Side-chain changes in a nanobody designed against a Phenylobacterium carrier domain

The site posed a mixed chemical problem: its helices and loops displayed leucines and a proline among aspartates and glutamates. A binder had to cover the nonpolar surface without stranding the nearby carboxylates, which are costly to take out of water. The target was a carrier domain-containing protein from an unclassified Phenylobacterium, and the binder was a 125-residue nanobody. All structures and outcomes were computed, and none was measured.

Target sequence: MEFNELRQLMADVFECDAEKITIDSTPDTLEAWDSLRLLDLILAIEQQADIEISPDRLEDMMSVPAILGIIKETQAGR

Starting nanobody: EVQLVESGGGLVQPGGSLRLSCAASGVTGPIYLMGWFRQAPGKGREFVATHRSWRGTERTNYADSVKGRFTISRDNAGNSVYLQMNSLRAEDTAVYYCLFVILGPPPSSLLLLYWGQGTQVTVSS

Modelled complex:
Amino acid sequence: MEFNELRQLMADVFECDAEKITIDSTPDTLEAWDSLRLLDLILAIEQQADIEISPDRLEDMMSVPAILGIIKETQAGR
Amino acid sequence: EVQLVESGGGLVQPGGSLRLSCAASGVTGPIYLMGWFRQAPGKGREFVATHRSWRGTERTNYADSVKGRFTISRDNAGNSVYLQMNSLRAEDTAVYYCLFVILGPPPSSLLLLYWGQGTQVTVSS
């Protein structure tokens, strides 16, 4: 899953404009990014990418690069 | 504070069965996921099984190596998770860890991960 796909999922889940979401976005920069929305985002990612993110990685999903990295590792089977 | 207590490990012959338990105390928020991981000597920690509940949907998942042999379950009071392990093999030998993922309250962005101290399972003829 590439950034533009993730960006659109985040916009849909956080109910905000996709243009507000950048590679530098974190929970500190996006008010809608809380634990409830993060869980909804994780399920949307898993459904769209047809993957299952290991639960021991969930605490690390606190930035756009971290989320992209975890998705790519999960898709590669690493 | 949240504390997890694992039990049920031990020594068993190949083909045998064990039931692991993990009881949580001090839980003050919704539990999103309960699960089991294992670590054999000299290897990385490996996913075994999960039970997750979100938005009224419950789902279990298993590693391919344990499907059909292991069953995850929980009690209805909500704070204990179990792993029934049947048809045990030498390659199942590991320290087994339970994991709870608990929701931080809004506006918090935190998912809180709690791990047990581990229980040894040894499958040896």
């Amino acid at each position: 899953m590439e950034f533009n796909e993730l960006r659109q999922l985040m916009a849909d889940v956080f109910e905000c404009d996709a243009e507000k979401i950048t590679i530098d976005s974190t929970p500190d920069t996006l008010e809608a990014w809380d634990s409830l929305r993060l869980l909804d985002l994780i399920l949307a990612i898993e459904q769209q990418a047809d993957i299952e993110i290991s639960p021991d990685r969930l605490e690390d999903m606190m930035s756009v690069p971290a989320i992209l990295g975890i998705i790519k590792e999960t898709q590669a089977g690493r | 504070e949240v504390q997890l207590v694992e039990s049920g490990g031990g020594l068993v012959q190949p083909g045998g069965s064990l039931r692991l338990s993990c009881a949580a105390s001090g839980v003050t928020g919704p539990i999103y996921l309960m699960g089991w991981f294992r670590q054999a000597p000299g290897k990385g920690r490996e996913f075994v099984a999960t039970h997750r509940s979100w938005r009224g949907t419950e789902r279990t998942n298993y590693a391919d190596s344990v499907k059909g042999r292991f069953t995850i379950s929980r009690d209805n009071a909500g704070n204990s998770v179990y792993l029934q392990m049947n048809s045990l093999r030498a390659e199942d030998t590991a320290v087994y860890y339970c994991l709870f993922v608990i929701l931080g309250p809004p506006p918090s962005s935190l998912l809180l991960l709690y791990w047990g101290q581990g229980t040894q399972v040894t499958v040896s003829s």

Numbering ran sequentially along each chain and followed no antibody scheme. Every change was in the binder, and each mutant was compared with its parent, the best design up to that point.

(1) The L99W mutant showed poorer predicted binding. W99, in CDR3, rested on target P55 as the leucine had. Elsewhere, binder R59 gained a salt bridge to target E46, but binder F37, W54 and N61 lost contacts with target P55, L43 and E52, respectively. The larger indole may have shifted the fit. The starting design remained the parent.

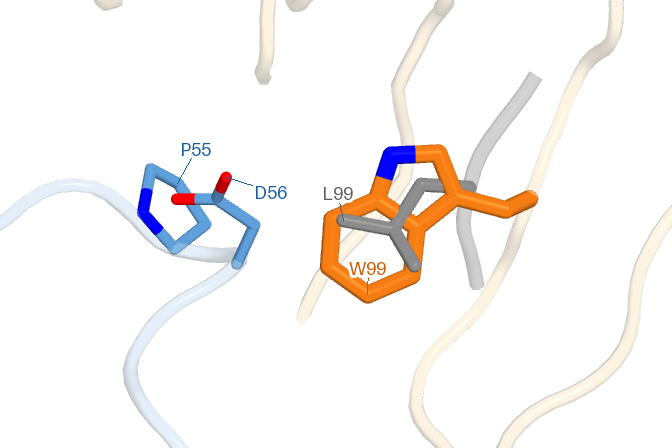
L99W near target P55 and D56, with the old side chain in gray, the new one in orange and target residues in blue. Each close-up shows one of several predicted models, with close polar atoms joined by dashes; the discussion ignores those that don't recur across predictions.

(2) The W54R mutant, set against the parent, was predicted to be a much weaker binder. The CDR2 tryptophan had covered target L36, L39 and L43 while hydrogen bonding to D40. The mutant could not be placed reliably. Arginine could in principle pair with D40, but was probably a poor substitute for a ring lying over leucines.

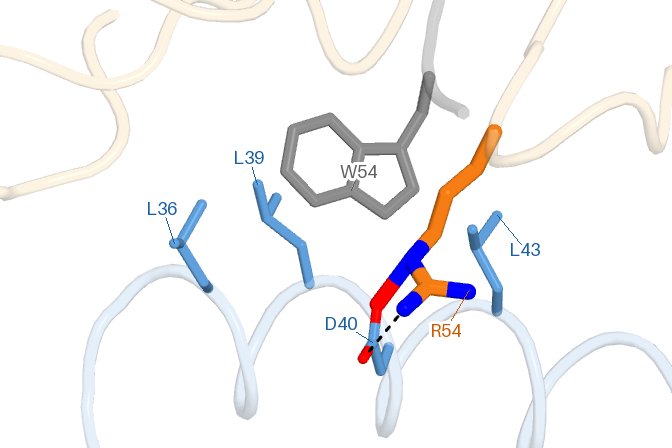
W54R with target L36, L39, D40 and L43.

(3) Introducing R59K, L99Y and L111F loosened predicted binding. In the parent, R59 of CDR2 formed a salt bridge with target E52, L99 touched target P55, and L111 of CDR3 lay against target L38, L39 and L58. Lysine kept the charge and both new rings added bulk, but with the mutant's placement uncertain, no single cause emerged.

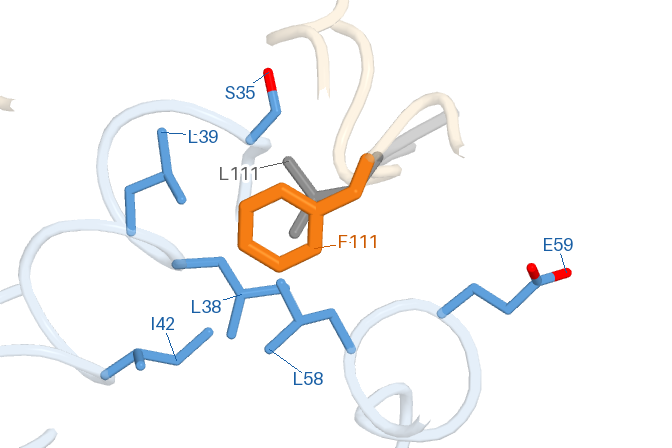
L111F with target residues including L38, L39 and L58.

(4) The combination of L103V, S109K and L113K, all in CDR3, was predicted to be detrimental. Binder L103 had contacted target L36 and L39, S109 had met P27 and D34, and L113 had met D56 and E59. Adding lysines near these acids was not enough to help, and valine may have fallen short of the leucines. No dependable model was available to test either reading.

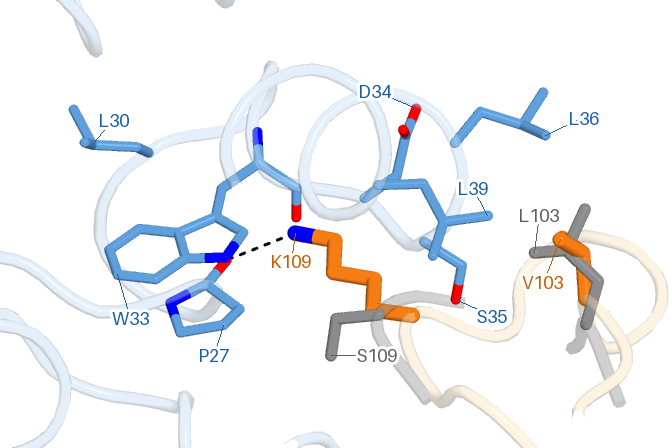
S109K and L103V with target residues including P27, D34, L36 and L39.

(5) The Y32F, L99R and L111Y mutant showed far poorer predicted binding, and its position on the target was unresolved. Y32 in CDR1 had shared target L39 and L58 with binder L111. The changes removed one hydroxyl, added another on a bulkier side chain, and put a charge where binder L99 had met target P55. Any of these could have contributed.

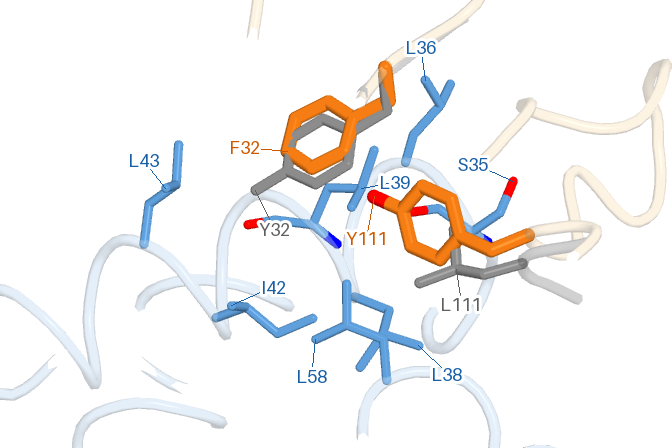
L111Y and Y32F, laid onto the parent's pose, with target residues including L38, L39 and L58.

(6) The R55K, L111P and L113I mutant was modelled as about equivalent to the parent and was not adopted. K55 in CDR2 preserved the salt bridge to target D40, suggesting that either cation could serve. P111 kept target L39 and L58 but lost L38, while I113 kept only target E59. New contacts from binder L110 to target E59 and M62 may have offset the losses.

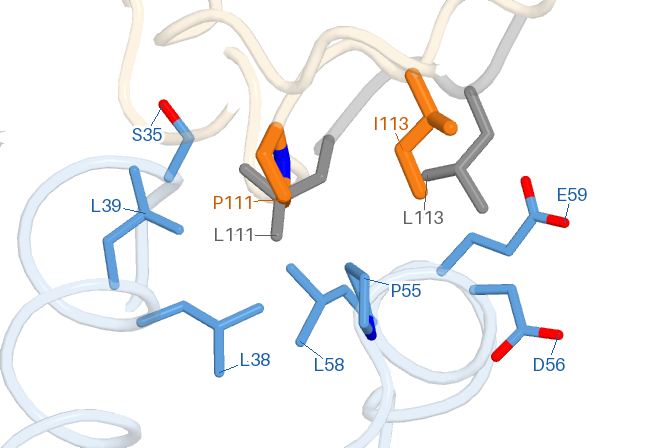
L111P and L113I with target residues including L38, L39, D56, L58 and E59.

(7) With S109N, L111D and L113A introduced, predicted binding held roughly steady. N109 only grazed target S35, A113 retained target E59, and D111 made no lasting contact, as might be expected of a carboxylate offered to leucines. Binder V101 now reached target L58, and binder L110 took over target P27 and D34. CDR3 apparently compensated by rearranging, and the parent was retained.

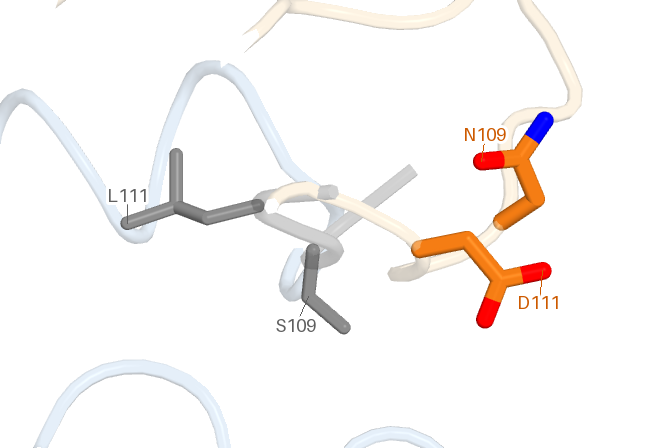
S109N and L111D, with the old binder laid onto the new pose and no target residue close enough to draw.

(8) For predicted binding, the set Y32Q, V101W and P107Y was detrimental. In the parent's CDR3, V101 only brushed target P55 and L58, and P107 only brushed target D34. Large rings might have filled these gaps, but the mutant also gave up the binder's Y32 ring over target L39 and L58. Its binding mode was too uncertain to separate these effects.

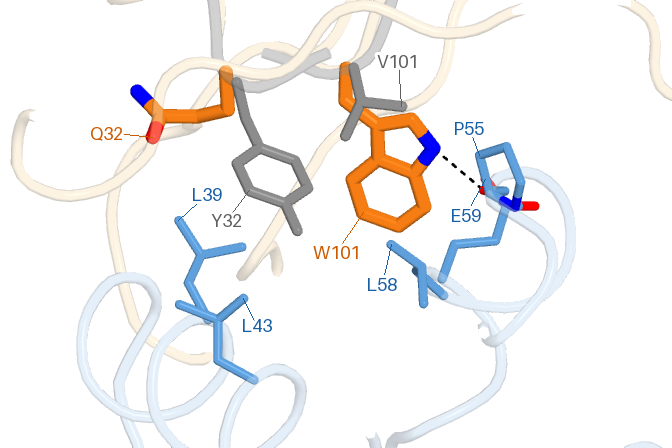
V101W and Y32Q with target residues including L39, P55 and L58.

(9) The Y32F, L99Q and P107L mutant showed poorer predicted binding and no trustworthy arrangement with the target. Phenylalanine preserved the ring that had faced target L39 and L58, glutamine added polarity near target P55, and leucine removed a backbone constraint from CDR3. The loss could not be assigned to the missing tyrosine hydroxyl or to either other change.

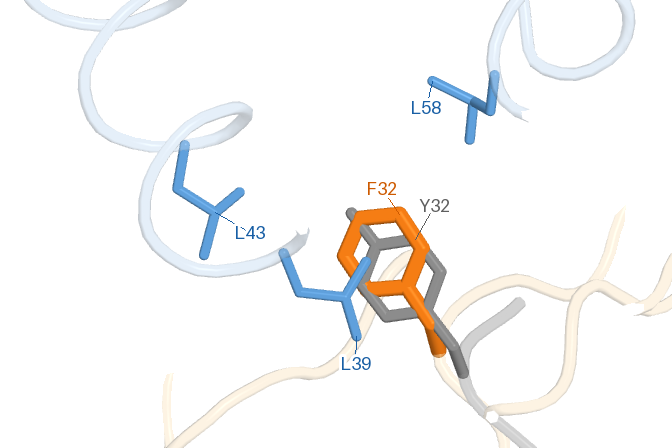
Y32F with target L39, L43 and L58.

(10) The R52I, V101P and P106V mutant was computed to be a much weaker binder than the parent. R52 in CDR2 had lain against target L43 and formed salt bridges with E46 and E52, which isoleucine cannot do. Moving a proline within CDR3 could also have reshaped the loop, where P106 had touched target L36. Both explanations were tentative, since the mutant had no well-defined placement.

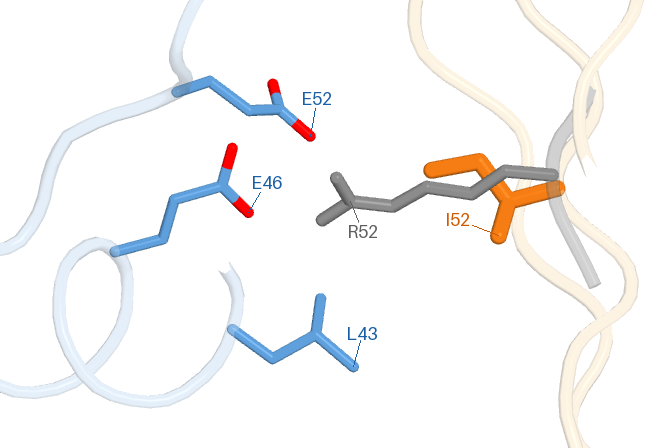
R52I, laid onto the parent's pose, with target L43, E46 and E52.

(11) Introducing L113P alone loosened predicted binding sharply and left the complex poorly defined. The leucine had rested against target D56 and E59. Because isoleucine and alanine had been tolerated here in combinations, the likelier problem was proline's backbone, which is constrained and lacks an amide hydrogen.

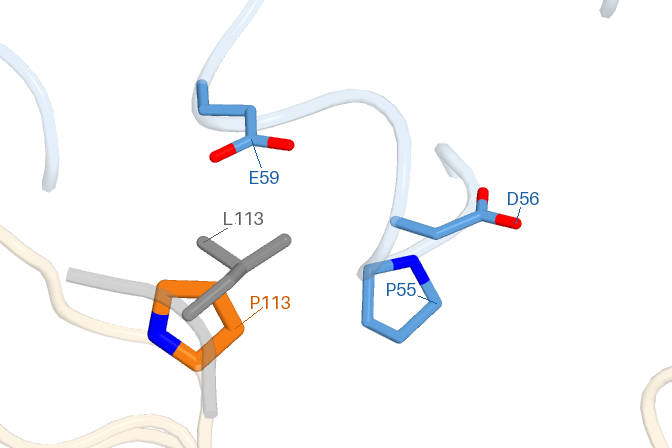
L113P with target P55, D56 and E59.

(12) The CDR3 changes G104S, S108T and S109E were together about neutral for predicted binding and were not kept. The hydrogen bonds from binder positions 104 and 108 to target S35 disappeared, as did the contact between binder L111 and target L38. E109 made a backbone hydrogen bond to target S35 but brought a like charge near D34. The contacts did not explain why this cost so little.

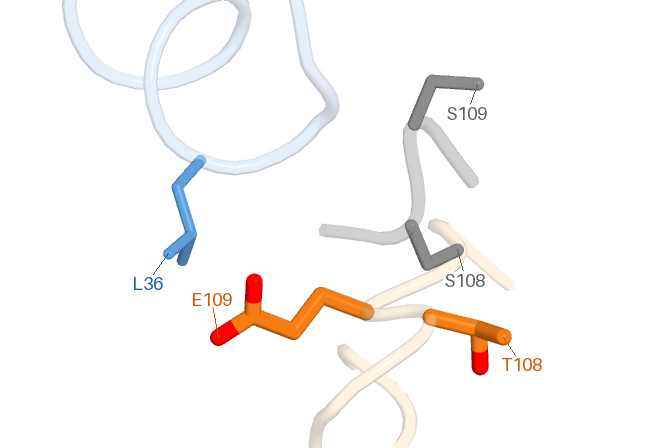
S109E and S108T, with the old binder laid onto the new pose and target L36 drawn.

(13) The W54Y, P106G and P107G mutant showed essentially unchanged predicted binding, so the parent stayed. Y54 covered target L36, L39 and L43, kept the hydrogen bond to D40 and added one to the L36 backbone. Tyrosine thus reproduced the tryptophan's pairing of a ring with a donor. G106 lost target L36, and the glycines' flexibility may have masked any gain.

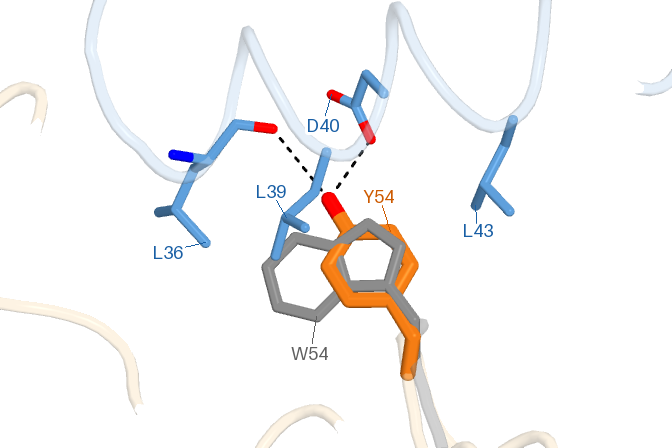
W54Y with target L36, L39, D40 and L43.

(14) The Y32I, R59G and L99G mutant, compared with the parent, was predicted to be a far weaker binder. It removed the ring over target L39 and L58, the cation paired with target E52 and a side chain on target P55. No reliable complex was obtained, and the loss plausibly reflected stripping several parts of the interface at once.

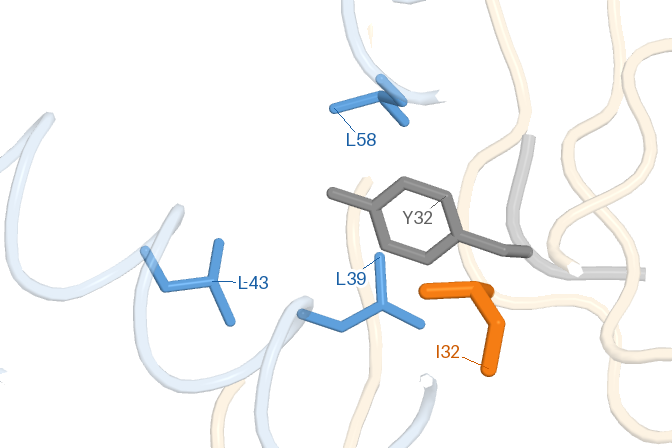
Y32I with target L39, L43 and L58.

(15) Introducing S108K, L110G and L111I tightened predicted binding. G110 made a backbone hydrogen bond to target S35, which the leucine had only skimmed. K108 lost the serine's bonds to target S35 and found no stable partner, while I111 kept target L38 and L39 but not L58. Glycine may have let the CDR3 backbone approach more favorably, although no change was tested alone. This mutant became the parent.

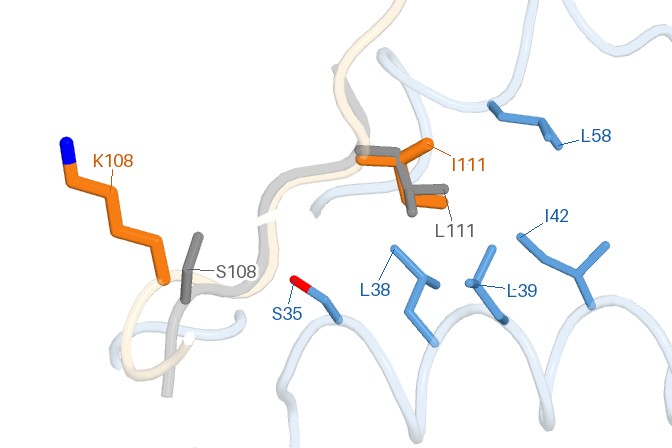
L111I and S108K with target residues including S35, L38, L39 and L58.

(16) The combination of R55L, G104Y and S109T was predicted to be detrimental. L55 could not maintain the salt bridge to target D40, and neighboring binder W54 also lost its hydrogen bond to that acid. Y104, like the parent's glycine, made no persistent contact, while T109 gained one with target D34. Depriving D40 of these partners was the likeliest cost.

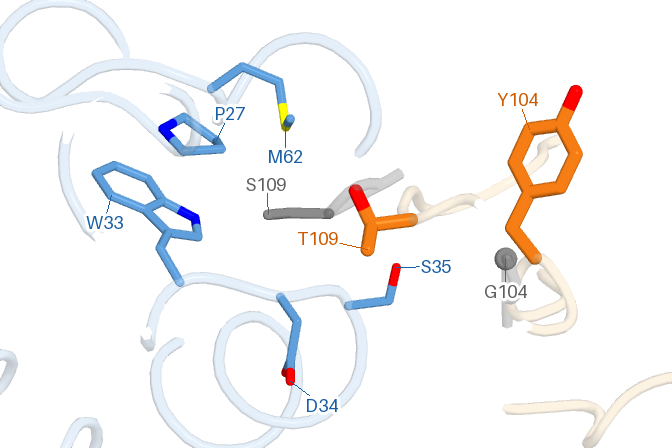
S109T and G104Y with target residues including P27, D34 and S35.

(17) The L113N mutant showed poorer predicted binding and was set aside. Asparagine still touched target E59, but exchanged the leucine's packing against D56 for a hydrogen bond to that residue's backbone. In this parent, the bond apparently did not repay the lost packing and the cost of desolvating an amide.

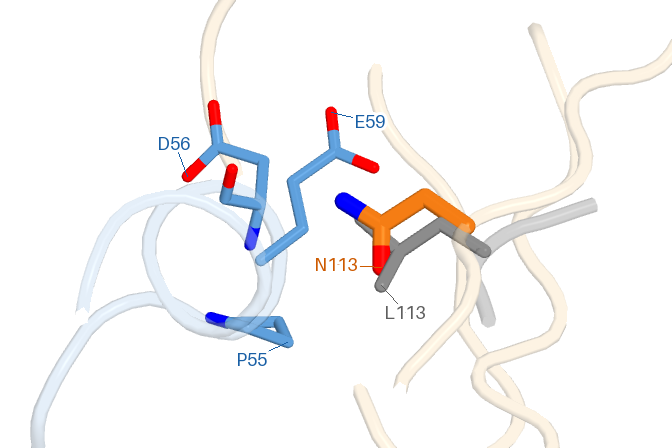
L113N with target P55, D56 and E59.

(18) The L33A, W54Y and L113N mutant was predicted to be a stronger binder and became the parent. A33 in CDR1 still touched target P55, which binder Y32 and V101 now contacted in place of F37 and L99. Y54 kept target L39, L43 and D40 and bonded to the L36 backbone. N113 now packed against and hydrogen bonded to both target D56 and E59. Since L113N alone had been unfavorable, the gain depended on one or both accompanying changes, perhaps because the smaller alanine let the target settle differently.

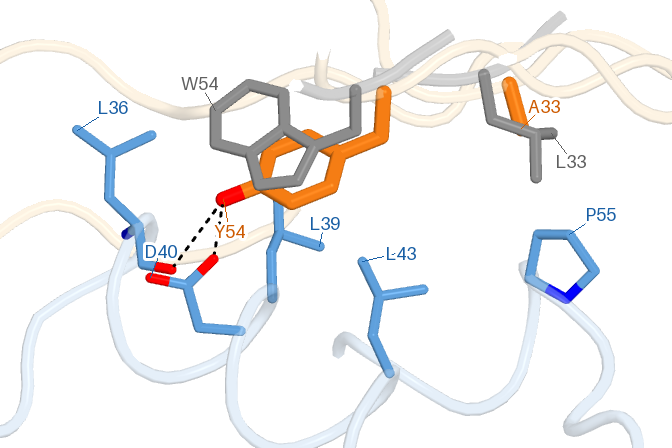
W54Y and L33A with target L36, L39, D40, L43 and P55.

(19) With P106T introduced, predicted binding tightened, and the change was kept. The parent's proline had no lasting target contact, and threonine only brushed target S35. However, binder P107 now lay against target D34 and made a backbone hydrogen bond to S35, while binder K108 bonded to the backbone of target W33. The benefit was probably indirect, with removal of the proline letting adjacent CDR3 residues reach the target.

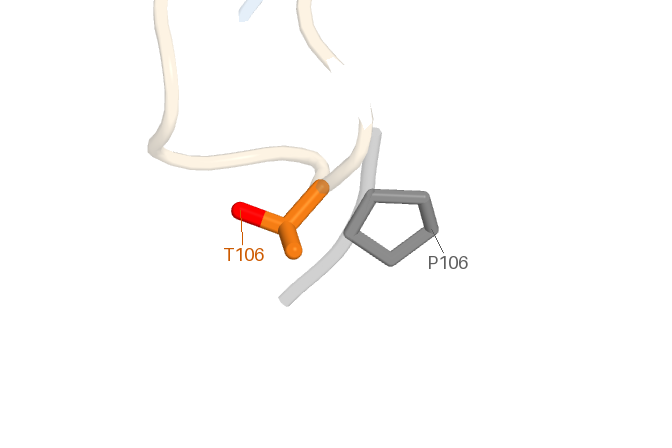
P106T, with no target residue close enough to draw.

The best design overall was mutant 19, which carried L33A, W54Y, P106T, S108K, L110G, L111I and L113N. Its interface was modelled with confidence, and its predicted binding was far better than that of the starting nanobody.

Final nanobody: EVQLVESGGGLVQPGGSLRLSCAASGVTGPIYAMGWFRQAPGKGREFVATHRSYRGTERTNYADSVKGRFTISRDNAGNSVYLQMNSLRAEDTAVYYCLFVILGPTPKSGILNYWGQGTQVTVSS

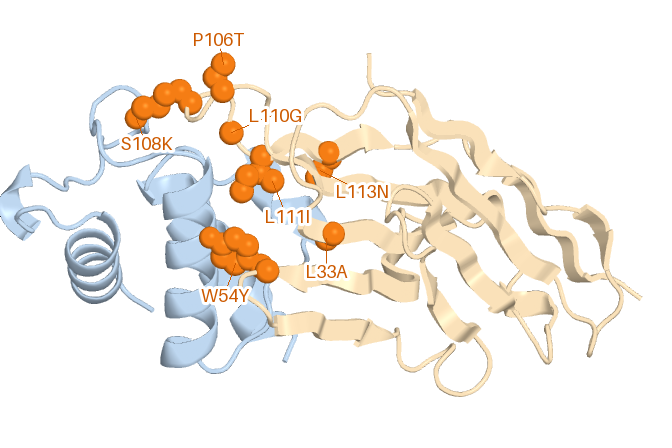
The final complex, with the target in pale blue, the binder in pale orange and side chains that differ from the start as orange spheres.

The predictions favored covering target L36, L38, L39, L43 and L58 with aromatic and aliphatic side chains, supplied by binder Y32, Y54, L103 and I111. Position 54 suited a ring that could also donate a hydrogen bond to target D40. Binder R52, R55 and R59 paired with target E46, D40 and E52, respectively, and lysine was tolerated at 55.

Around target P55, the best model used compact residues such as binder A33 and V101, with N113 bonding to target D56 and E59, although asparagine was unfavorable on its own. In CDR3, the predictions favored backbone hydrogen bonds from P107 and G110 to target S35, threonine over proline at 106, and K108 reaching the backbone of target P27, L30, E31 and W33.

The clearest binder changes to avoid were arginine at 54, proline at 113 and tryptophan at 99. Replacing Y32 or removing the charge at 52, 55 or 59 also accompanied weaker predicted binding, but only in combination with other changes.